Designing a nanobody against a GIY-YIG domain-containing protein

The target, a GIY-YIG domain-containing protein: MRFWVYMLRCADGTYYTGYTTNLEKRLHRHNNLKSGARYTKARRPVELAYSEEQAGKSEAMKREYELKQLSREEKSHLAARWVA

The starting nanobody, numbered sequentially rather than by an antibody scheme: AVQLQASGGGFVQPGGSLRLSCAASGFTRRVVITGWFRQAPGKEREFVSAIGKYEGSTYYADSVKGRFTISRDNSKNTVYLQMNSLRAEDTATYYCAAGKFMGDTIDLAERYAYWGQGTQVTVSS

Structure prediction before any mutation:
């Protein structure tokens, strides 16, 4: 089972951080009229700005917490440096 | 920056087949969806098909369901469109496009940030 930690760029230029085992389905839910997180629902459309694979749930949760602590500018810098 | 190279177009008789390829290079990790659009002269660009990069969810326009199959080879950063049972109305320039959006509006061209050059498909007797 693959775990993804991800950041989304929201329409207002802010970022949302989460983790998931199914990135496509989670992104679809963030942009679906009937679903998604409260934060992103108010700021649609959202786009994938960053992702990284993690070996397990504990690692994903730790990494998600780390990314959530970044400032908006630090998140923007991370997203800009994100290379294939 | 993501660069997309579409290829595989050509001339074919009605009922024939073609396979289009879309090769991606550059910062492809940012891509979550790759799709095909087509545009005939004097018409608006229309959605054809798309495939997700991660889990591989597929999407098709109603006009091509059952005839076209989208697939991918992530090790080559390449997406394929197998077009079978071709008709005259499939004649168009086909464009591959890539984006970072997934949602209900996957069929809107504005959801795709990166675009390749077109490849011509002509279906004629």
């Amino acid at each position: 089972m693959r775990f993804w930690v991800y950041m989304l760029r929201c329409a207002d230029g802010t970022y949302y951080t989460g983790y998931t085992t199914n990135l496509e389905k989670r992104l679809h839910r963030h942009n679906n009229l009937k679903s998604g997180a409260r934060y992103t629902k108010a700021r649609r459309p959202v786009e994938l700005a960053y992702s990284e694979e993690q070996a397990g749930k504990s690692e994903a949760m730790k990494r998600e917490y780390e990314l959530k602590q970044l400032s908006r500018e630090e998140k923007s810098h991370l997203a800009a440096r994100w290379v294939a | 920056a993501v660069q997309l190279q579409a290829s595989g177009g050509g001339f074919v008789q009605p009922g024939g087949s073609l396979r289009l390829s879309c090769a991606a290079s550059g910062f492809t990790r940012r891509v979550v969806i790759t799709g095909w659009f087509r545009q005939a002269p004097g018409k608006e660009r229309e959605f054809v098909s798309a495939i997700g990069k991660y889990e591989g969810s597929t999407y098709y326009a109603d006009s091509v369901k059952g005839r076209f199959t989208i697939s991918r080879d992530n090790s080559k950063n390449t997406v394929y469109l197998q077009m079978n049972s071709l008709r005259a109305e499939d004649t168009a320039t086909y464009y591959c496009a890539a984006g970072k959006f997934m949602g209900d509006t996957i069929d809107l061209a504005e959801r795709y940030a990166y675009w390749g050059q077109g490849t011509q498909v002509t279906v004629s007797s």

Every structure here is computed, and every effect reflects a prediction of interface quality rather than a measurement.

The binder's Gly52 grazes target Glu24, while its Met102 lies against target Glu24, Leu27 and His28 and makes a backbone hydrogen bond to Asn31. Is the G52N, M102N variant predicted to be a better binder, a worse one, or equivalent? Far worse, with no reliable placement on the target. Asparagine may crowd position 52 or replace methionine's nonpolar packing poorly. The starting design remains the parent, the best design so far, on which each step builds.

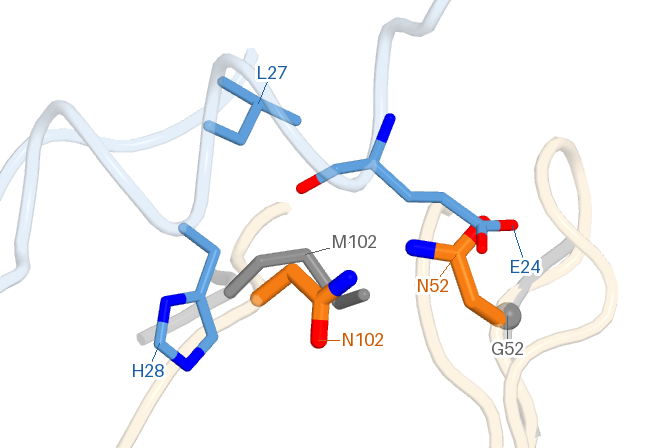
M102N and G52N overlaid on the parent's pose near target Glu24, Leu27 and His28, with old side chains gray, new ones orange and target residues blue. The close-ups each come from a single predicted structure, whose polar contacts are dashed; the discussion ignores those that don't recur across predictions.

Close to Gly52 in CDR2, the binder's Tyr54 rests against target Trp4, Leu23, Glu24 and Leu48 and hydrogen-bonds to Ser51. Do G52A and Y54F cost anything in predicted binding? Yes, a great deal, and the complex becomes uncertain. Phenylalanine lacks the hydroxyl for the Ser51 bond and alanine adds bulk, so either could be responsible.

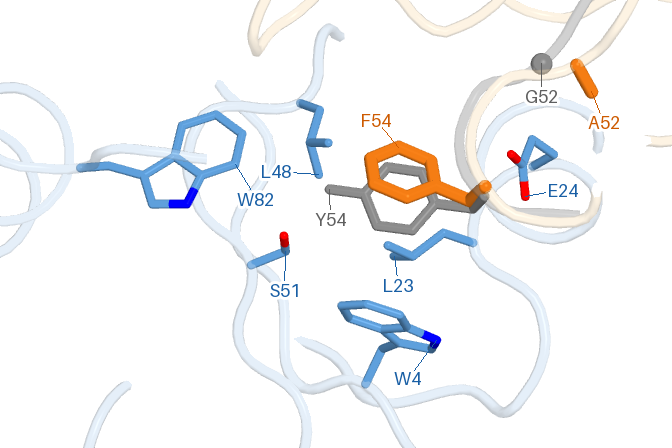
Y54F and G52A with target Trp4, Leu23, Glu24, Leu48 and Ser51.

In CDR1, Arg30 leans on target Trp82. Is R30F predicted to improve on the parent? No, the two are roughly equal, and the parent stays. Phe30 touches target Val83 as well as Trp82, which suggests that extra nonpolar contact here adds little.

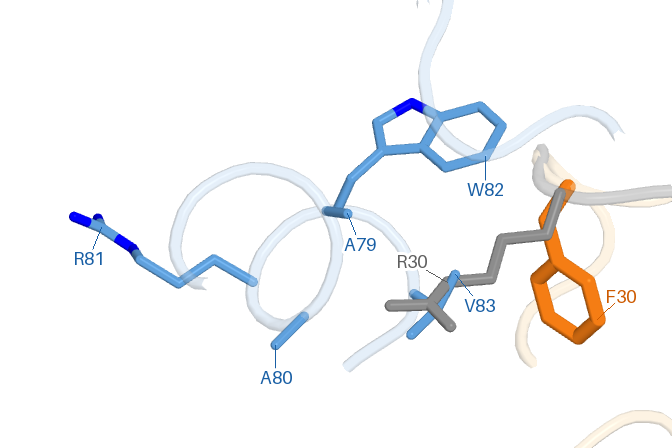
R30F beside the target stretch from Ala79 to Val83.

The binder's Phe27 contacts target Val83. If the parent acquires F27W, which way does predicted binding move? Probably nowhere, so Phe27 is kept. The larger ring meets target Ala84 instead, apparently trading one small nonpolar contact for another.

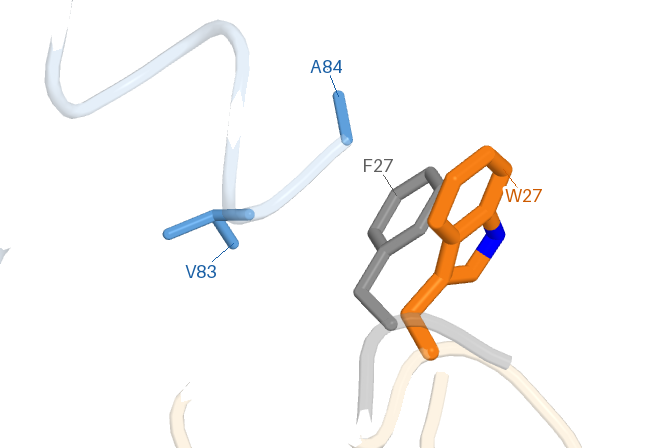
F27W with target Val83 and Ala84.

Do R30Y, next to target Trp82, and Y54D, in the patch around target Trp4, Leu23 and Leu48, undermine the parent's predicted binding? Yes, severely, leaving no dependable pose. Since position 30 has already accepted an aromatic ring, the likelier cause is a short, charged aspartate facing a largely nonpolar patch beside the acidic target Glu24.

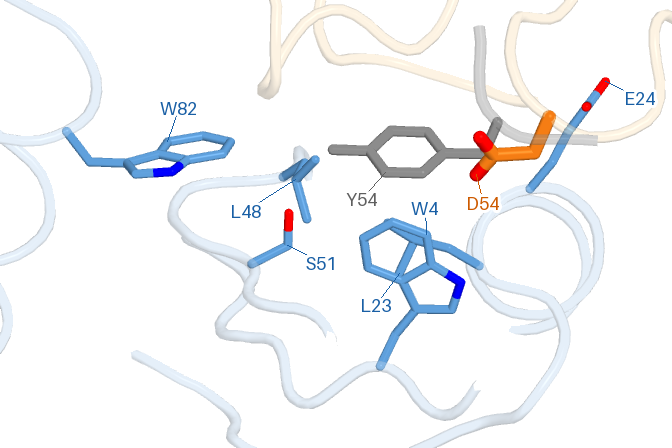
Y54D among target Trp4, Leu23, Glu24, Leu48 and Ser51.

The binder's Thr28 has no steady partner, Arg29 touches target Trp82, and the backbones of Lys53 and Tyr54 bond to target Glu24. How does the prediction rate T28N, R29Y, K53G and Y54L together: better, worse or equivalent? Far worse, without a trustworthy complex. Leucine lacks tyrosine's ring and hydroxyl, and glycine may loosen CDR2, but no single mutation can be blamed.

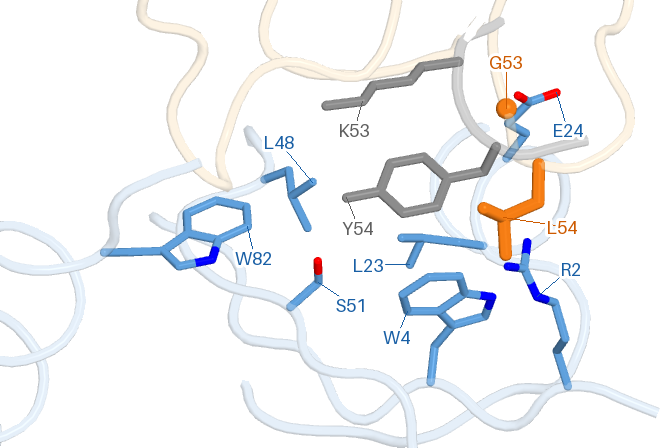
Y54L and K53G overlaid on the parent's pose near target Trp4, Leu23, Glu24 and Leu48.

In CDR3, Gly103 only brushes target His28 and Asn31. Does G103S cost any predicted binding? No, it gains, and this variant becomes the parent. Ser103 itself just skims target His28 and Asn32, but other contacts shift. Arg30 gains a salt bridge to target Glu47, Phe101 leaves target Asn31 for Glu47, and the Met102 backbone bond moves to target Asn32. The benefit may therefore come from repositioning the loop.

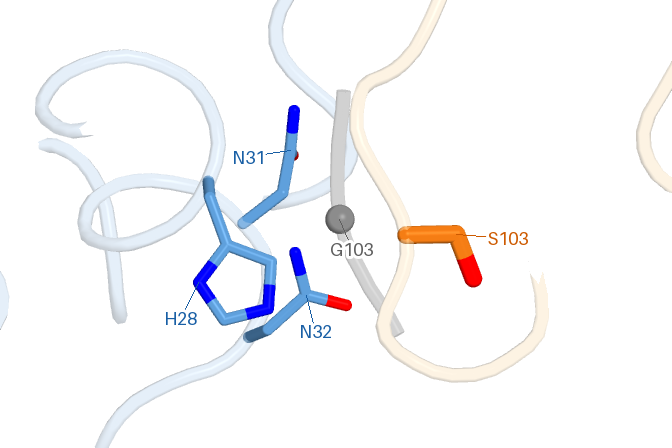
G103S with target His28, Asn31 and Asn32.

The binder's Lys100 forms a salt bridge with target Glu47, and Met102 still covers target Glu24, Leu27 and His28. Is K100R with M102Y a predicted improvement? No, it is a large step backward, with no convincing bound arrangement. Arginine preserves the charge, so suspicion falls more on replacing flexible methionine with a rigid ring.

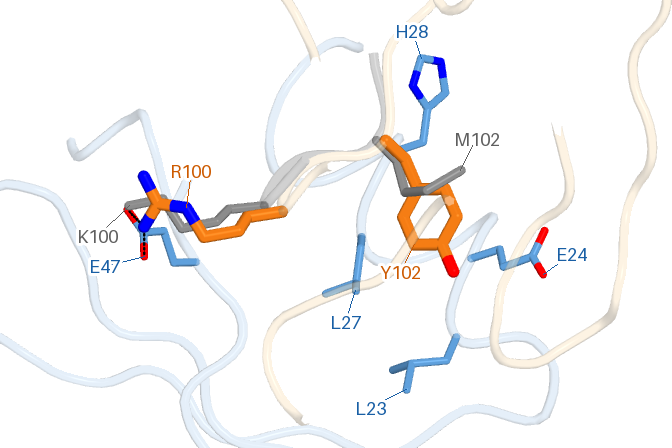
M102Y and K100R with target Glu24, Leu27, His28 and Glu47.

Suppose the parent takes only M102Y, altering the side chain on the target helix at Leu27 and His28. Where does predicted binding go? Sharply downward, and the placement is again unreliable. Tyrosine alone is enough to do the damage in this parent, perhaps because this version of the loop cannot fit the ring against the helix.

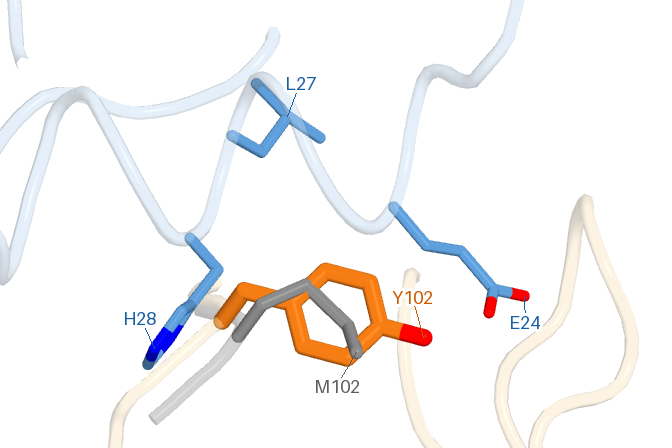
M102Y with target Glu24, Leu27 and His28.

The binder's Arg29 touches target Trp82, Glu55 bonds to the target backbone at Leu23 and Glu24, Lys100 pairs with target Glu47, and Phe101 lies along target Pro45 to Glu47. Do R29S, E55Y, K100R and F101N undermine the modelled interface? Yes, greatly, and no clear pose emerges. Smaller side chains at 29 and 101 probably give up packing, while tyrosine may not reproduce the carboxylate's hydrogen bonds.

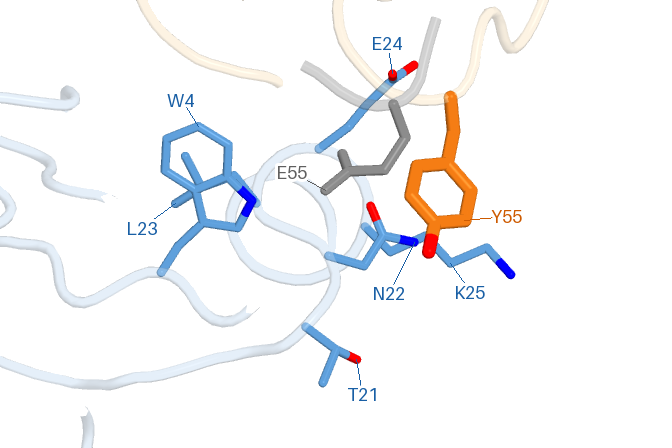
E55Y near target Trp4 and Thr21 to Lys25.

The binder's Asp104 hydrogen-bonds to target His28, while Glu55, Lys100 and Met102 meet target Glu24, Glu47 and Leu27, respectively. Do E55Y, K100Y, M102N and D104E make a better, worse or equivalent binder in prediction? A far worse one, whose position is unresolved. Losing a salt bridge, backbone recognition and nonpolar packing at once is a plausible explanation.

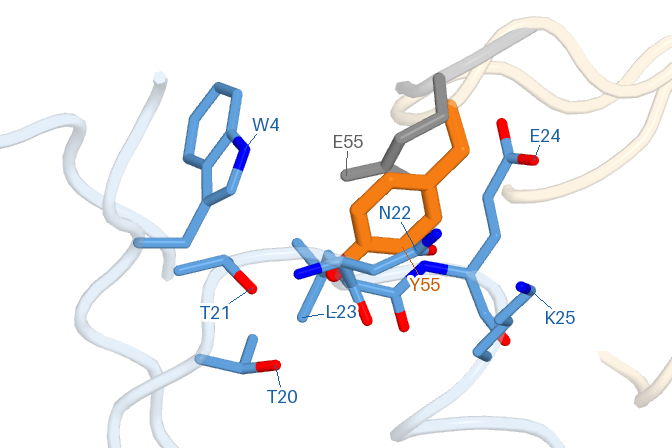
E55Y overlaid on the parent's pose near target Trp4 and Thr20 to Lys25.

The binder's Val32 sits against target Leu27 and Leu48, Gly52 grazes target Glu24, the Gly56 backbone bonds to that glutamate, and Ser103 skims target His28 and Asn32. Is there a predicted cost to V32M, G52A, G56K and S103T? Yes, a heavy one, with no credible docking. Every mutation adds bulk, so crowding is a reasonable guess, especially where CDR2 wraps around target Glu24.

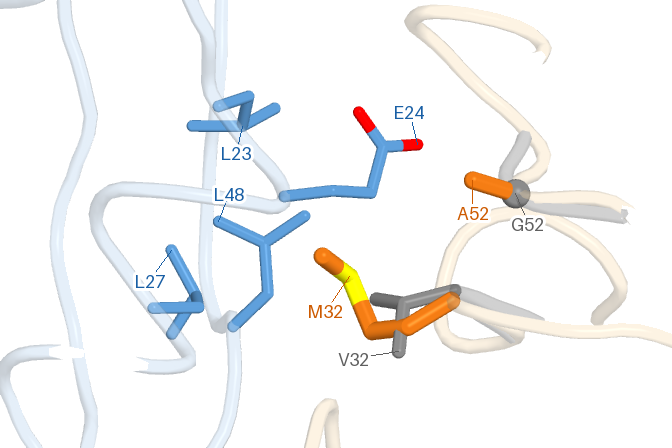
V32M and G52A with target Leu23, Glu24, Leu27 and Leu48.

The binder's Phe101 rests on target Pro45, Val46 and Glu47, and Ser103 lightly touches target His28 and Asn32. Is F101Y with S103G predicted to surpass the parent? Yes, it is an improvement and becomes the new parent. Tyr101 lies against target Asn31 and Pro45. In CDR1, Phe27 shifts to target Trp82 and Arg29 bonds to target Ser51. Restoring Gly103 leaves F101Y as the only difference from the start, so tyrosine earns the credit for the gain over that design. Its hydroxyl may suit this partly polar surface.

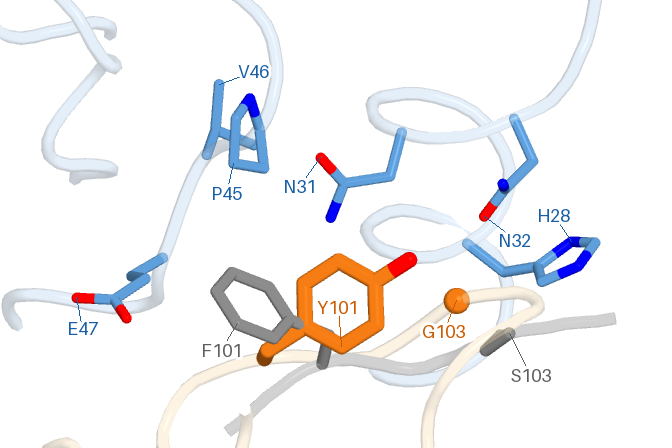
F101Y and S103G with target His28, Asn31, Asn32 and Pro45 to Glu47.

The binder's Ser57 hydrogen-bonds to target Glu24, Lys100 holds target Glu47 and the Leu48 backbone, Met102 covers target Glu24 and Leu27, and Gly103 brushes target His28 and Asn32. Which way would S57T, K100R, M102Y and G103N move predicted binding? Far downward, with no settled pose. Tyr102 may again fit poorly, although added bulk at 57 or 103 could also interfere.

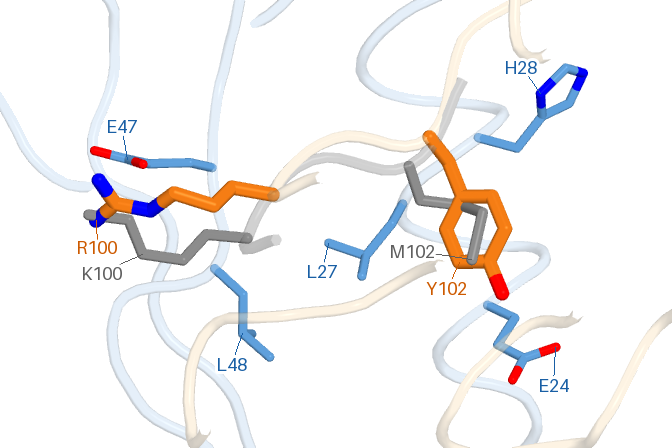
M102Y and K100R with target Glu24, Leu27, His28, Glu47 and Leu48.

The binder's Thr105 and Glu110 make no steady target contact, whereas Lys100 and Met102 engage target Glu47 and the Leu27 helix. Do K100R, M102Y, T105G and E110G undermine the parent's predicted binding? No, they build on it, and all four are carried forward. Arg100 keeps the salt bridge but lacks the backbone bond to target Leu48. Tyr102 spans target Glu24, Leu27 and His28 and retains a backbone bond to Asn31.

The new glycines make no steady contact, so contacts alone do not explain the gain. They may let CDR3 bend to seat the ring. However, every earlier Tyr102 variant also lacks Gly103, which could matter as much.

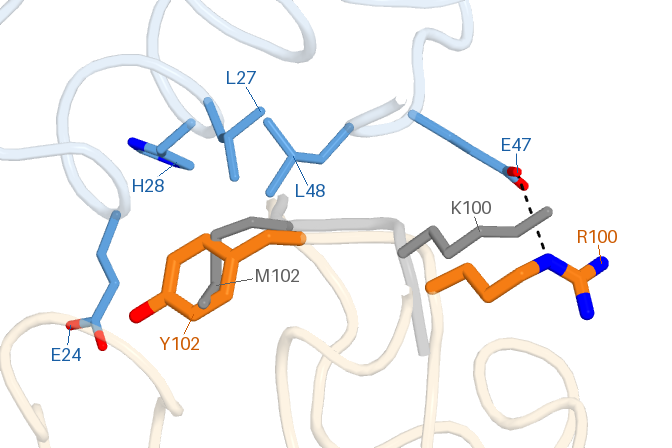
M102Y and K100R beside target Glu24, Leu27, His28, Glu47 and Leu48.

The binder's Glu55 touches target Asn22 and bonds to the Leu23 and Glu24 backbone, while its Gly99, Ile106 and Ala113 have no steady partners. Is the E55D, G99S, I106V, A113G variant predicted to be better, worse or equivalent? Far worse, with no reliable complex. Aspartate may be too short to reach the target backbone, and the other mutations could reshape CDR3.

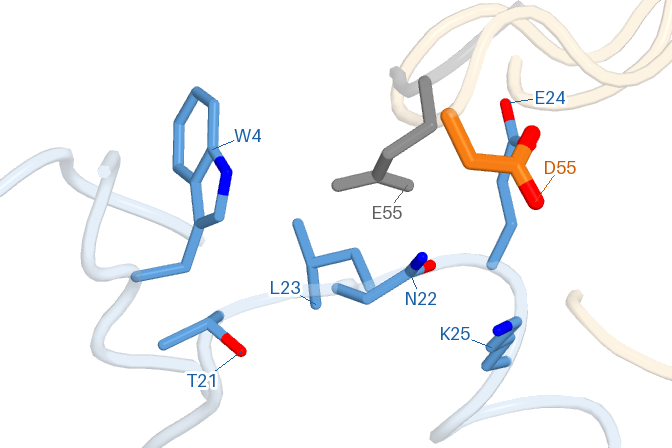
E55D overlaid on the parent's pose near target Trp4 and Thr21 to Lys25.

The binder's Arg29 lies against target Trp82 and bonds to its backbone, and the Gly56 backbone bonds to target Glu24. Do R29L and G56L cost any predicted binding? Yes, much is lost, and the placement becomes doubtful. Leucine cannot make arginine's side-chain hydrogen bond, and position 56 may need a backbone shape that favors glycine.

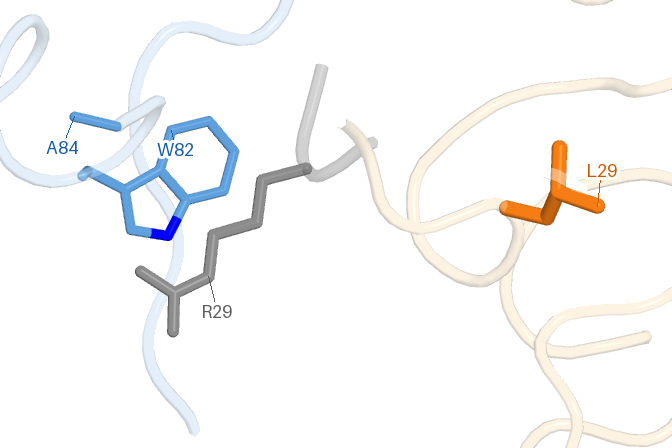
R29L overlaid on the parent's pose near target Trp82 and Ala84.

The binder's Gly52, Tyr54 and Glu55 gather around target Glu24, and its Asp104 bonds to target His28 and Asn32. Are G52K, Y54S, E55R and D104E predicted to improve on the parent? No, they are a major setback, with no well-defined pose. Positive charges near a glutamate might seem attractive, but they probably cannot replace the tyrosine's packing and the loop's hydrogen bonds. The effect of D104E cannot be separated out.

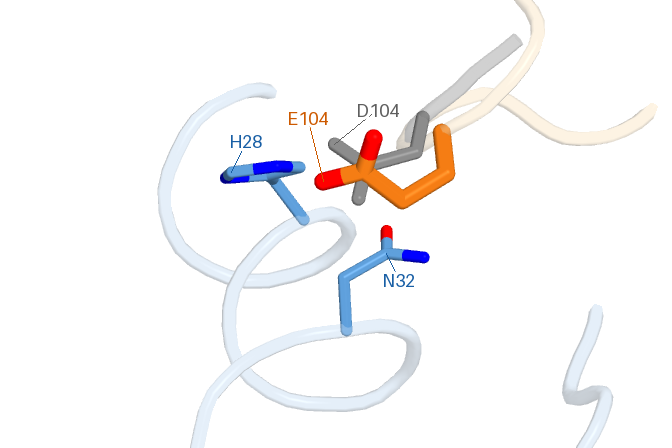
D104E overlaid on the parent's pose near target His28 and Asn32.

The binder's Lys53 bonds through its backbone to target Glu24, Glu55 reaches the target backbone, and Gly105 and Leu108 lack steady contacts. If the parent acquires K53R, E55D, G105T and L108E, where does predicted binding move? Downward, most likely, so the parent stays. Arg53 keeps its backbone bond. Asp55 remains near the like-charged target Glu24 but loses both the Asn22 contact and the bonds to the target backbone. That fits the idea that aspartate is too short, though the other mutations may contribute.

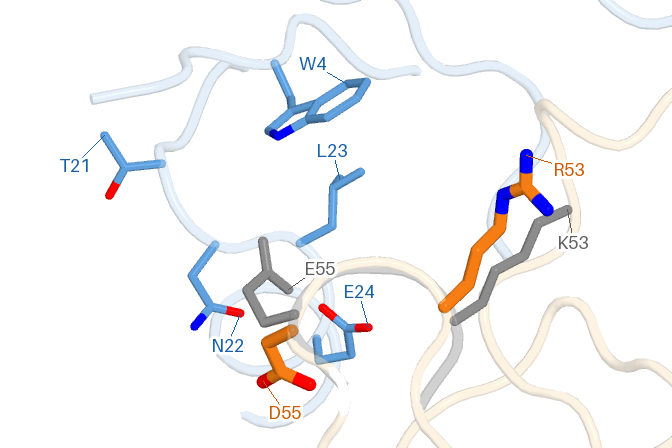
E55D and K53R with target Trp4 and Thr21 to Glu24.

The best design overall carries K100R, F101Y, M102Y, T105G and E110G. It is predicted to bind far better than the start, and its interface is modelled with confidence.

Its sequence: AVQLQASGGGFVQPGGSLRLSCAASGFTRRVVITGWFRQAPGKEREFVSAIGKYEGSTYYADSVKGRFTISRDNSKNTVYLQMNSLRAEDTATYYCAAGRYYGDGIDLAGRYAYWGQGTQVTVSS

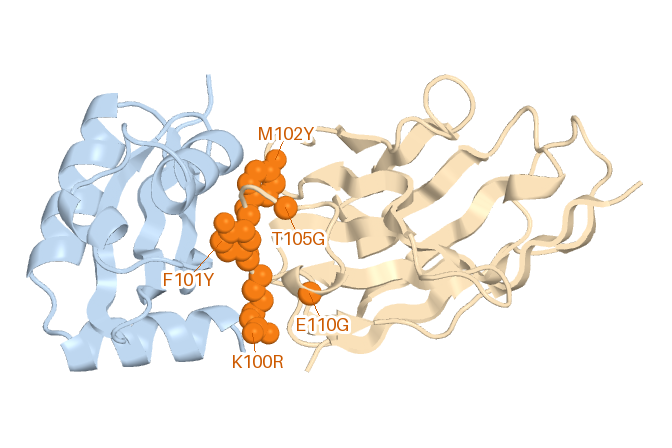
The final complex, with the target pale blue, the binder pale orange and side chains that differ from the start as orange spheres.

The predictions favor a binder whose CDR2 surrounds target Glu24 with backbone hydrogen bonds from positions 53 to 57, helped by the Ser57 hydroxyl. Position 54 appears to need tyrosine, with a ring for target Trp4, Leu23 and Leu48 and a hydroxyl for Ser51. Position 55 appears to need glutamate's reach to the target backbone. Every variant that replaces either residue, or enlarges Gly52 or Gly56, fares worse, although always alongside other mutations.

In CDR3, they favor a positive side chain at 100 for target Glu47, tyrosine at 101 against target Asn31 and Pro45, and a retained Asp104 for target His28 and Asn32. Position 102 suits a sizeable side chain that can cover target Leu27. Methionine serves, while tyrosine succeeds only in the loop with glycines at 103, 105 and 110. In CDR1, aromatic swaps at 27 and 30, near target Trp82 to Ala84, make little difference. The main things to avoid are disturbing CDR2 and putting a rigid ring at 102 without regard for the loop that carries it.